The binder covers a mostly helical face of the ribonuclease VapC from Anaerolineae, where a patch of hydrophobic side chains is bordered by charged ones. Every structure and every effect on binding described here is a computed prediction, presumably a reasonable guess, and none has been measured.

Target sequence: MAVVDASVILAAVRTDDPHHEASKAWLDAIIAAESYFSAPVLLLGEVAAPLSRGYRQPERGKRMARRLQTASFVKLVPVTLSLASRAAVIAADYRIRGCDAVYVALAEALGEELITLDRQQRERALDIISARQP

Starting binder, 66 residues: MPRFVDLDTEEIEEEFERLVRRYGEEEAIRRFLRQMDEDAGDDPEERFLYKFNFAALRRYVRRRRQ

Backbone model:
């Protein structure tokens, strides 16, 4: 099981993304194995905003956010004070952006790897957790 | 009635049970999948959302069989 960020979800939707096939295949494998991925609840906004702007249709972003909330293969984790506090330490110590550090903190807390297309996040997070591309 | 690819998890279960009452479980599965495939067409986002509904249906069918 793994923590996934918005970059992977967005690439899996967007057929013209250079990482589309890998991201789609990764997600298809999760679903075929009847497994799941984890993400902090902030994933919802991080997916909704680009989809709304990319299609110039706010309803597409809102729909995706609704569907992520109920999908059996998606485990959304609340950002508690404890998780946010750890994320703040990670952001400061490893120079990771605040929102990205929440994903790293969650992967650490769950003992799971992080799946992300963001090279900088992956490289900086390796001192804390396992991280890779889909 | 909303398209099958637009149904949330609870709506999928309700609609599937309606199909089961009319056609039995095996035919209901075939009809549900066929309708979702028709609804998704060639739109990439709709094909992505198909996966959500496929997973929800599969989980529900497994629960019914237990």
């Amino acid at each position: 099981m793994a923590v996934v960020d918005a970059s992977v979800i967005l690439a899996a939707v967007r057929t013209d993304d250079p990482h589309h096939e890998a991201s789609k295949a990764w997600l298809d494998a999760i679903i075929a194995a009847e497994s799941y991925f984890s993400a902090p609840v902030l994933l919802l906004g991080e997916v909704a905003a680009p989809l709304s702007r990319g299609y110039r249709q706010p309803e597409r972003g809102k729909r995706m956010a609704r569907r992520l909330q109920t999908a059996s293969f998606v485990k959304l984790v609340p950002v508690t004070l404890s998780l946010a506090s750890r994320a703040a330490v990670i952001a400061a110590d490893y120079r990771i952006r605040g929102c990205d550090a929440v994903y790293v903190a969650l992967a650490e807390a769950l003992g799971e790897e992080l799946i992300t297309l963001d090279r900088q996040q992956r490289e900086r997070a390796l001192d804390i957790i396992s991280a890779r591309q889909p | 009635m909303p398209r099958f690819v637009d149904l949330d998890t609870e709506e999928i279960e309700e609609e599937f049970e309606r199909l089961v009452r009319r056609y039995g479980e095996e035919e209901a599965i075939r009809r549900f999948l066929r309708q979702m495939d028709e609804d998704a067409g060639d739109d990439p986002e709709e094909r992505f959302l198909y996966k959500f509904n496929f997973a929800a249906l599969r989980r529900y069918v497994r629960r019914r069989r237990q």

At the outset, the binder lays its third helix across the target's Ala12, Val13, Leu27, Ile31, Met64, Leu68 and Phe73. Its acidic residues meet the target's Arg60 and Arg63, and its basic residues meet Asp28 and Glu34. In each trial, a script makes substitutions in the binder and compares the result with the parent, the best design so far.

## Trial 1: F48M

With F48M, the modelled interaction gets much stronger. The binder's Phe48, in helix 3, lies against the target's Ala12, Val13, Leu27 and Met64, and methionine keeps all of these but Ala12. Along the same helix, Pro44 now reaches the target's Val13, Phe52 reaches Met64 and Phe54 reaches Ile31, although salt bridges to Arg60 and Arg63 from the binder's loops are lost.

A flexible hydrophobic chain may fit here better than a rigid ring, letting its neighbours settle onto the target. This design becomes the parent.

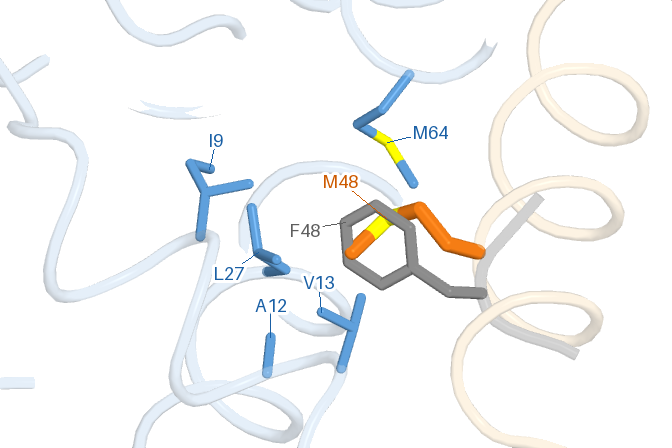
F48M near Ala12, Val13, Leu27 and Met64, with the old side chain in gray, the new one in orange and the target's residues in blue. Each close-up shows one of several predicted models, with close polar atoms joined by dashes; some don't hold up in repeat predictions, and the text doesn't count them.

## Trial 2: F54K

F54K comes out far behind in the prediction. In the parent, Phe54 of helix 3 rests on the target's Ile31, while with lysine the binder has no reliable placement. Losing that hydrophobic contact may be costly in this setting, where the binder already has Lys51 one turn away. The parent stays.

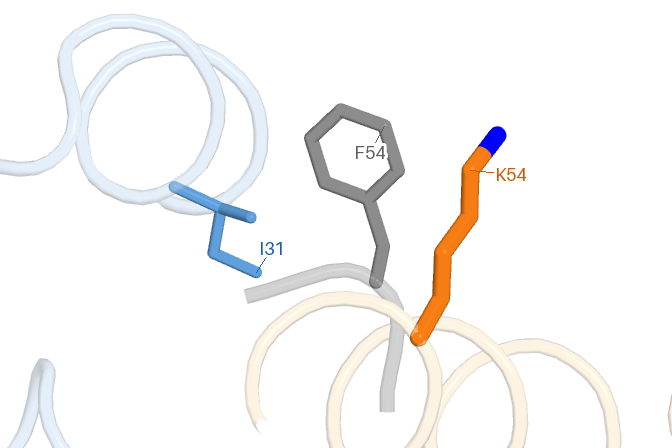
F54K beside the target's Ile31.

## Trial 3: R3I, E46H and R58F

Predicted binding is much weaker with R3I, E46H and R58F. The binder's Arg3, in a loop, sits near the like-charged Arg63 of the target, so replacing it looks harmless. In helix 3, however, Glu46 forms a salt bridge with Arg63, and Arg58 touches Ile31 and Glu34 and hydrogen bonds to the Ile31 backbone. Those polar links are plausible losses, but the complex is too uncertain to assign blame.

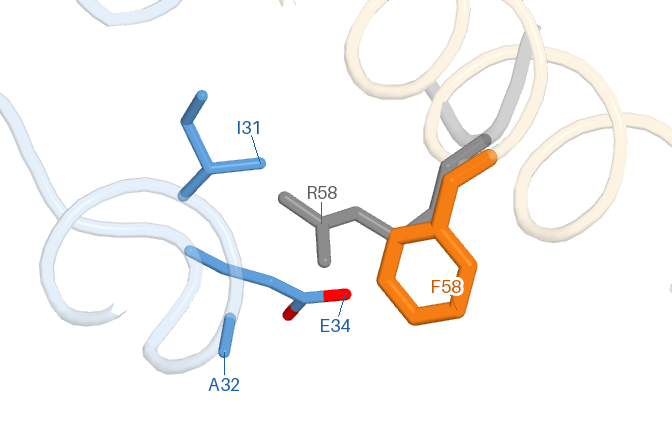
R58F with the target's Ile31, Ala32 and Glu34.

## Trial 4: E45D, F54Y and A55E

Combining E45D, F54Y and A55E, all in helix 3, makes the modelled interaction much weaker. The parent's Glu45 pairs with the target's Arg60 and Arg63, Phe54 covers Ile31, and Ala55 sits against Phe73. The substitutions shorten an acid, add a hydroxyl and put a charge beside an aromatic ring. No dependable arrangement emerges to show which matters.

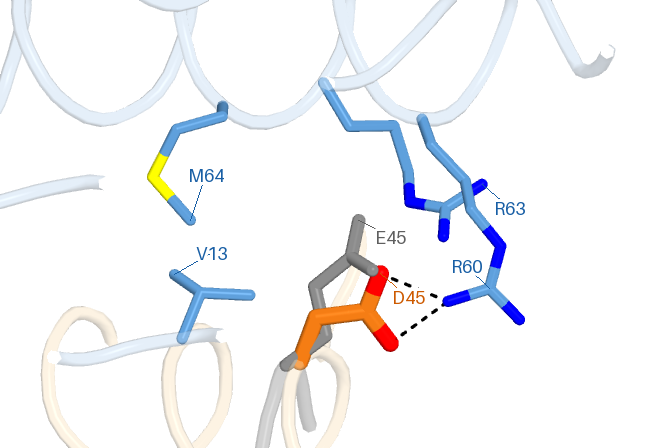
E45D among the target's Val13, Arg60, Arg63 and Met64.

## Trial 5: K51F, F54K and R58M

Together, K51F, F54K and R58M come out ahead in the prediction. The binder's Lys51 had paired with the target's Asp28 and touched Ile31. Phenylalanine there nestles among Ala12, Lys24, Leu27, Ile31 and Phe73. Lys54 takes over the Asp28 salt bridge while still leaning on Ile31, and Met58 trades arginine's contacts with Ile31 and Glu34 for Ala32.

The binder also shifts. Its Asp37, in helix 2, pairs with the target's Lys24, and the loop residues Asp42 and Asp43 engage Thr15 and Arg60, while Val5 loses its backbone hydrogen bond to Arg67.

F54K fared badly alone, so context matters. Positions 51 and 54 of helix 3 appear to swap jobs, with the ring in the hydrophobic patch and the charge at its edge, though no substitution can be credited separately. All three are carried into the new parent.

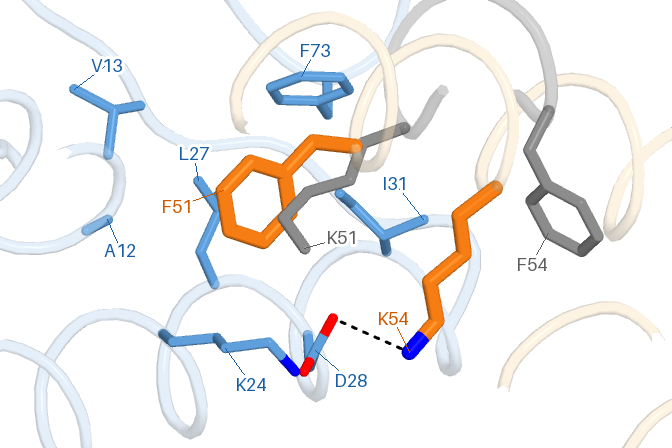
K51F and F54K with the target's Ala12, Lys24, Leu27, Asp28, Ile31 and Phe73.

## Trial 6: D42E, E45M and F51D

The modelled interaction gets far weaker with D42E, E45M and F51D. In the binder's loop, Glu42 fails to keep aspartate's hydrogen bond to the target's Thr15. Met45 lies against Val13, Arg60 and Met64 but cannot form glutamate's salt bridges. Asp51 pairs with Lys24, yet abandons the ring's hydrophobic contacts and sits near the like-charged Asp28. The binder moves, and the new salt bridge seems poor compensation for these losses.

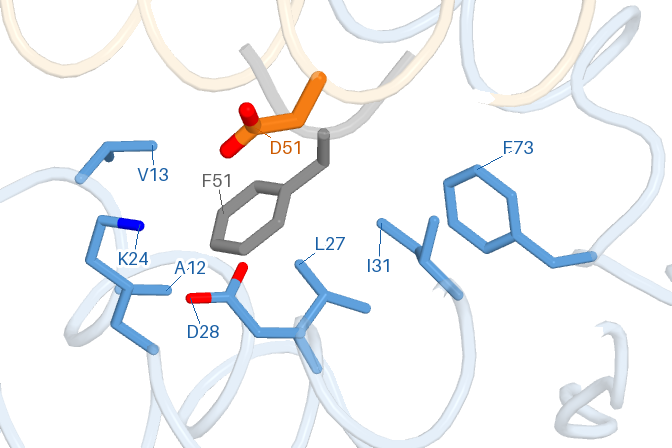
F51D with the target's Ala12, Lys24, Leu27, Asp28, Ile31 and Phe73.

## Trial 7: P44W

P44W leaves predicted binding about the same. Near the start of the binder's helix 3, Pro44 touches the target's Val13, Leu51 and Tyr55. Tryptophan keeps Val13 and Leu51 and exchanges Tyr55 for Arg60 and Met64. There seems to be room for a large ring, but no net reward for it, and the parent keeps proline.

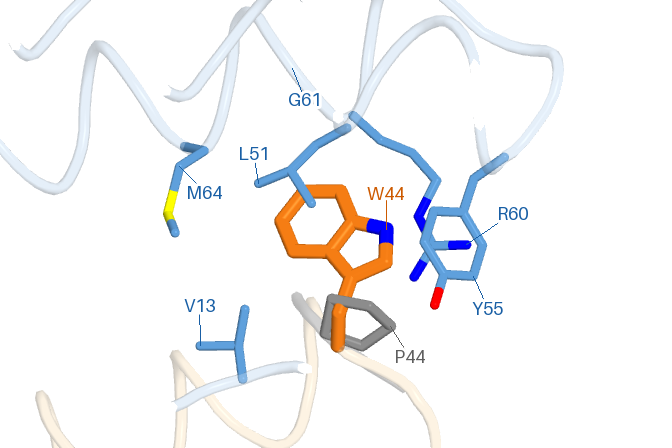
P44W near the target's Val13, Leu51, Tyr55, Arg60 and Met64.

## Trial 8: M48Q, F51L and A55E

The design carrying M48Q, F51L and A55E falls far behind in the prediction. Since the binder shifted, its Met48 lies against the target's Val13, Met64, Arg67 and Leu68, with Phe51 and Ala55 both touching Phe73. Making this face of helix 3 more polar while shrinking its central ring probably undermines the hydrophobic core, although the variant gives no trustworthy complex to inspect.

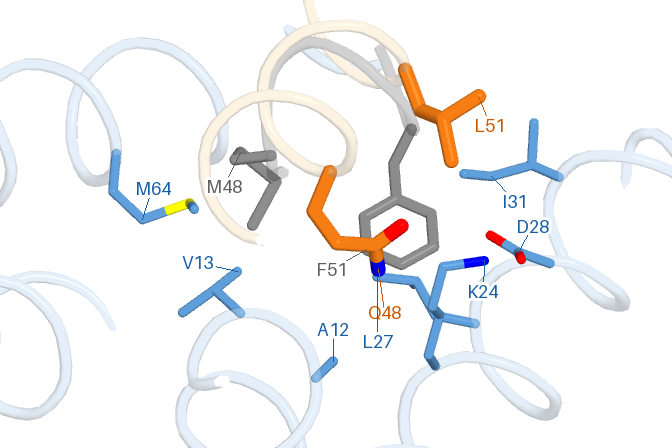
M48Q and F51L with the target's Ala12, Val13, Leu27, Ile31 and Met64.

## Trial 9: E45L, F51Y and R62H

With E45L, F51Y and R62H, predicted binding is weaker. The binder's Tyr51 keeps phenylalanine's contacts and adds a hydrogen bond to the backbone of the target's Ala12. Toward the ends of helix 3, Leu45 lies against Arg60, Arg63 and Met64 without glutamate's salt bridges, and His62 offers Glu34 a hydrogen bond in place of arginine's salt bridge. The lost charge pairs may explain the decline, but a cost from burying tyrosine's hydroxyl cannot be excluded.

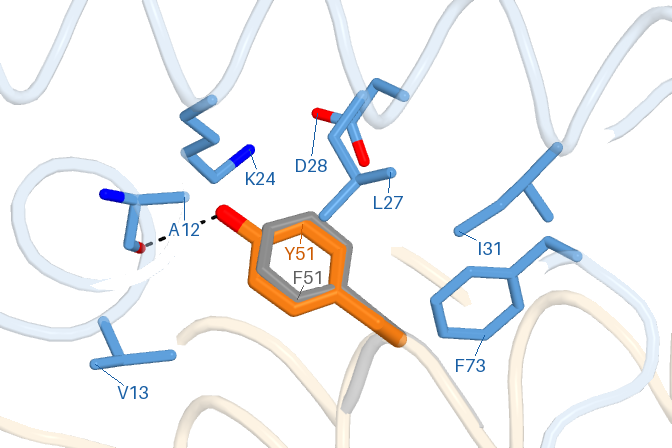
F51Y among the target's Ala12, Lys24, Leu27, Ile31 and Phe73.

## Trial 10: P44L, R47E and A55E

P44L, R47E and A55E, all in helix 3, leave the modelled interaction much weaker. Leu44 keeps proline's partners and adds the target's Arg60. Glu47 turns arginine's like-charge encounter with Lys24 into a salt bridge, and Glu55 hydrogen bonds to Ser72 while staying against Phe73.

These local gains do not explain the outcome. Elsewhere, the binder's Phe51 loses Phe73 and Lys54 no longer rests against Asp28, hinting that the larger residue at 55 may disturb how the helix sits.

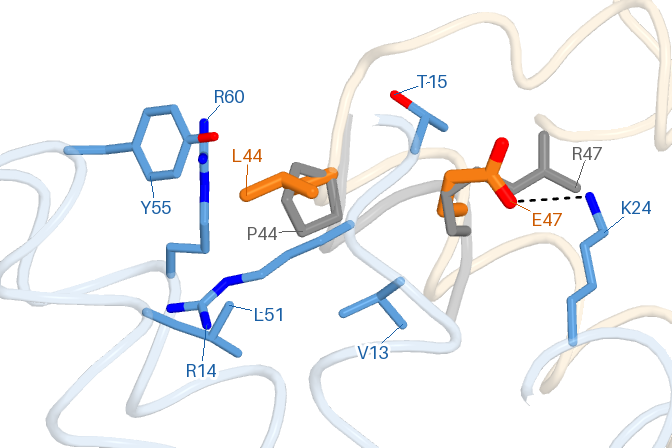
P44L and R47E near the target's Val13, Thr15, Lys24, Leu51, Tyr55 and Arg60.

## Trial 11: M48L, K54L and A55L

Three leucines in helix 3, M48L, K54L and A55L, put the design far behind in the prediction, with no convincing docked position. The binder trades Met48 for a branched chain beside the target's Met64 and Leu68, gives up the Lys54 salt bridge to Asp28, and adds bulk where Ala55 meets Phe73. Any of these could hurt, and extra hydrophobicity alone does not appear to be enough.

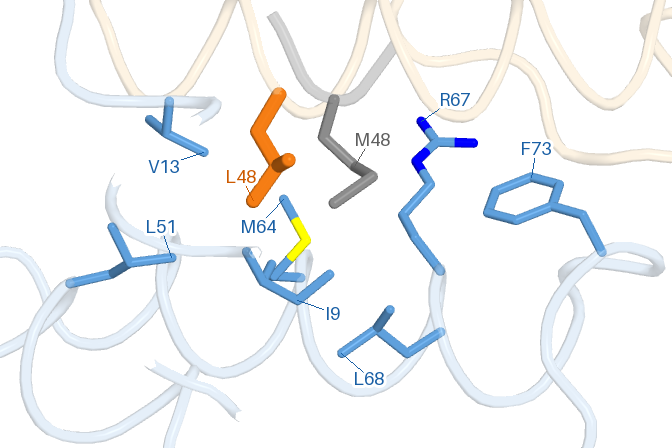
M48L with the target's Val13, Met64, Arg67, Leu68 and Phe73.

## Trial 12: E45D

On its own, E45D makes no real difference to the modelled interaction. The binder's Glu45 pairs with the target's Arg60 and Arg63, and the shorter aspartate pairs with Arg63 and Arg67 instead. This arginine cluster seems able to accommodate either acid. That points suspicion at the other substitutions in trial 4, though the parent was different then. Glu45 stays.

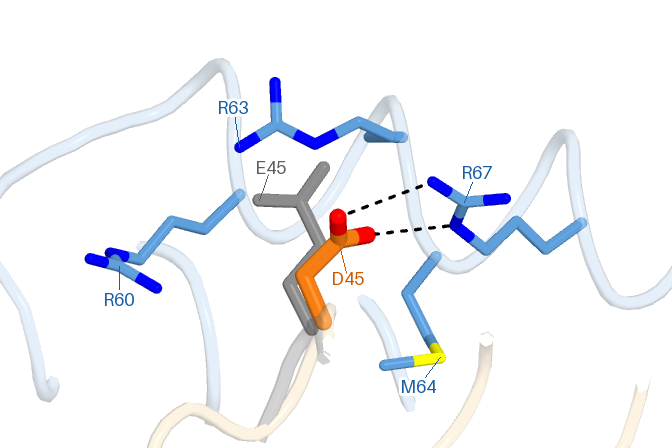
E45D beside the target's Arg60, Arg63, Met64 and Arg67.

## Trial 13: D37K, R47K and L49I

Predicted binding becomes much weaker with D37K, R47K and L49I. The helix 3 changes are conservative: Arg47 touches the target's Val13, and Leu49 only grazes Arg67. In helix 2, D37K reverses the charge of a residue paired with the target's Lys24. That is the likeliest culprit, but it is not tested alone and the binder's position is unresolved.

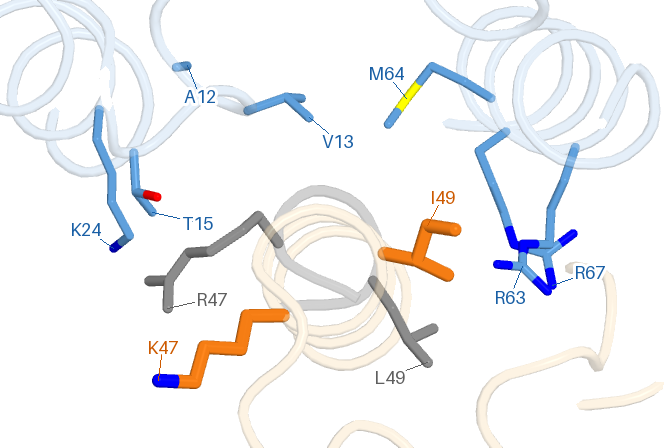
L49I and R47K with the target's Val13, Thr15, Lys24, Arg63 and Arg67.

## Trial 14: F52H

F52H comes out about level with the parent in the prediction. The binder's Phe52, in helix 3, rests on the target's Thr70 and Ala71. Histidine keeps both, also touches Arg67 and hydrogen bonds to its backbone. This edge of the site appears to accept a more polar ring without favoring it, so phenylalanine remains.

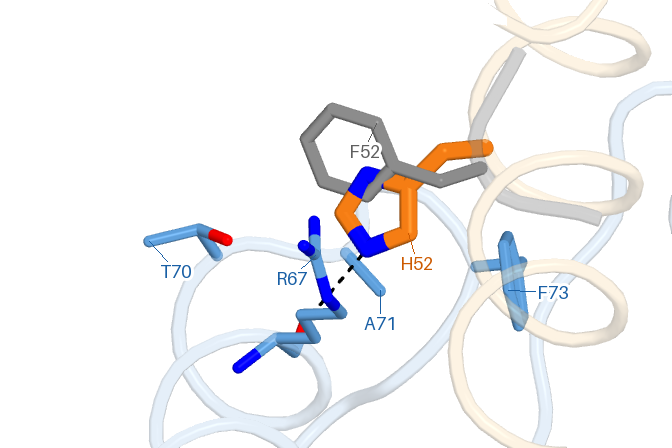
F52H near the target's Arg67, Thr70, Ala71 and Phe73.

## Trial 15: F51N

The single substitution F51N makes the modelled interaction far weaker, and the binder no longer docks with any certainty. Asparagine is probably too small and polar to replace the ring among the target's Ala12, Leu27, Ile31 and Phe73. With nothing else changed, this is the clearest evidence that the parent relies on Phe51.

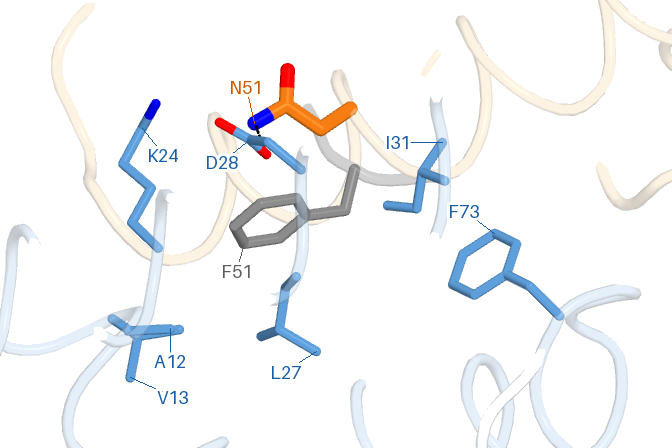
F51N with the target's Ala12, Lys24, Leu27, Ile31 and Phe73.

## Trial 16: G41L, D43S and K54I

G41L, D43S and K54I come out far behind in the prediction. In the binder's loop, Leu41 loses glycine's faint contact with the target's Thr15, and Ser43 merely brushes Arg60, where aspartate formed a salt bridge. In helix 3, Ile54 keeps Ile31 but loses Asp28. The links from the binder's Asp37 to Lys24 and from Asp42 to Thr15 also vanish. The polar rim seems to loosen broadly, perhaps partly because the loop has lost a flexible glycine.

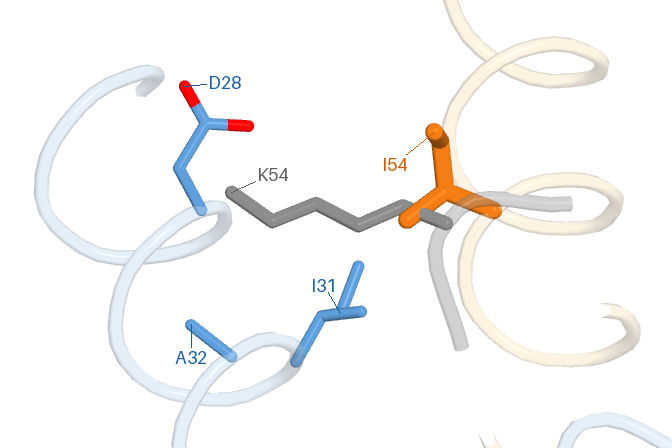
K54I beside the target's Asp28, Ile31 and Ala32.

## Trial 17: D43E, P44F and Y50W

With D43E, P44F and Y50W, predicted binding is much weaker and the binder has no reliable placement. Each side chain grows: the loop acid that pairs with the target's Arg60, the proline against Val13, Leu51 and Tyr55, and the helix 3 tyrosine that lies along Lys24 and hydrogen bonds to Asp28. Since tryptophan is tolerated at 44, bulk there is an unlikely sole cause. The longer acid or the lost hydroxyl may matter more.

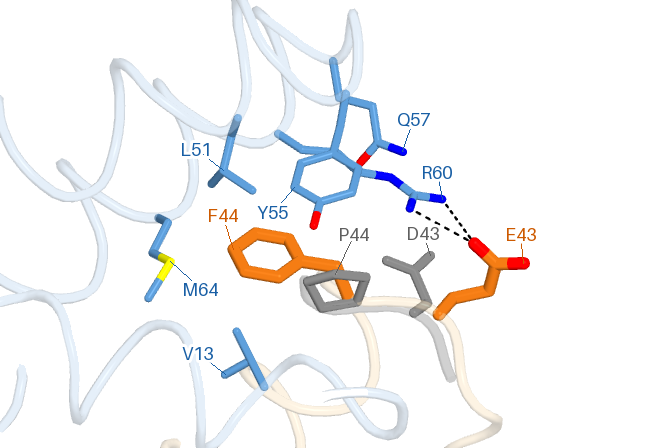
P44F and D43E with the target's Val13, Leu51, Tyr55, Arg60 and Met64.

## The best design

The best design is the one from trial 5, carrying F48M, K51F, F54K and R58M. It comes out far ahead of the start in the prediction, with a confidently modelled interface.

Final sequence: MPRFVDLDTEEIEEEFERLVRRYGEEEAIRRFLRQMDEDAGDDPEERMLYFFNKAALMRYVRRRRQ

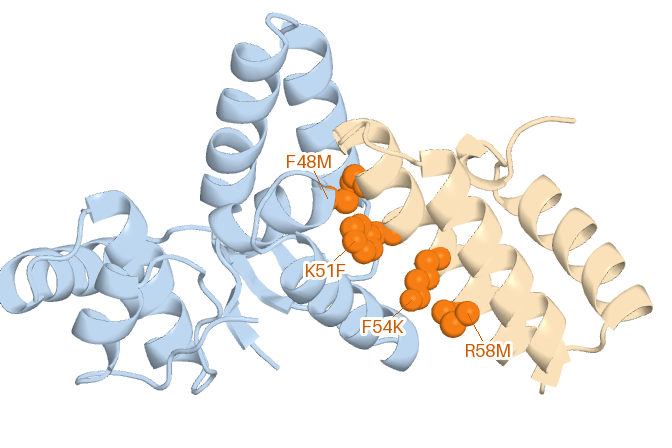
The whole final complex, with the target in pale blue, the binder in pale orange and the side chains that differ from the start as orange spheres.

## What this target wants

The predictions favor a helix with a well-fitted hydrophobic centre. At binder position 48, that means flexible methionine against the target's Val13, Met64 and Leu68. At 51, it means phenylalanine among Ala12, Leu27, Ile31 and Phe73. Small alanine looks safest at 55, although larger residues were only tried alongside other changes.

Around that centre, the predictions favor complementary charges: binder acids at 37 for the target's Lys24 and at 43 and 45 for its arginine cluster, lysine at 54 for Asp28 when Phe51 is present, and arginine at 62 for Glu34. The binder's Asp42 and Tyr50 add hydrogen bonds to Thr15 and Asp28. Most of this rim evidence comes from combined substitutions, so it is less certain.

There is some latitude for tryptophan at 44, aspartate at 45 and histidine at 52, with no predicted gain. The changes to avoid are small polar residues at 51, extra bulk or charge at 55, and exchanges of the rim's salt bridges for hydrophobic contacts.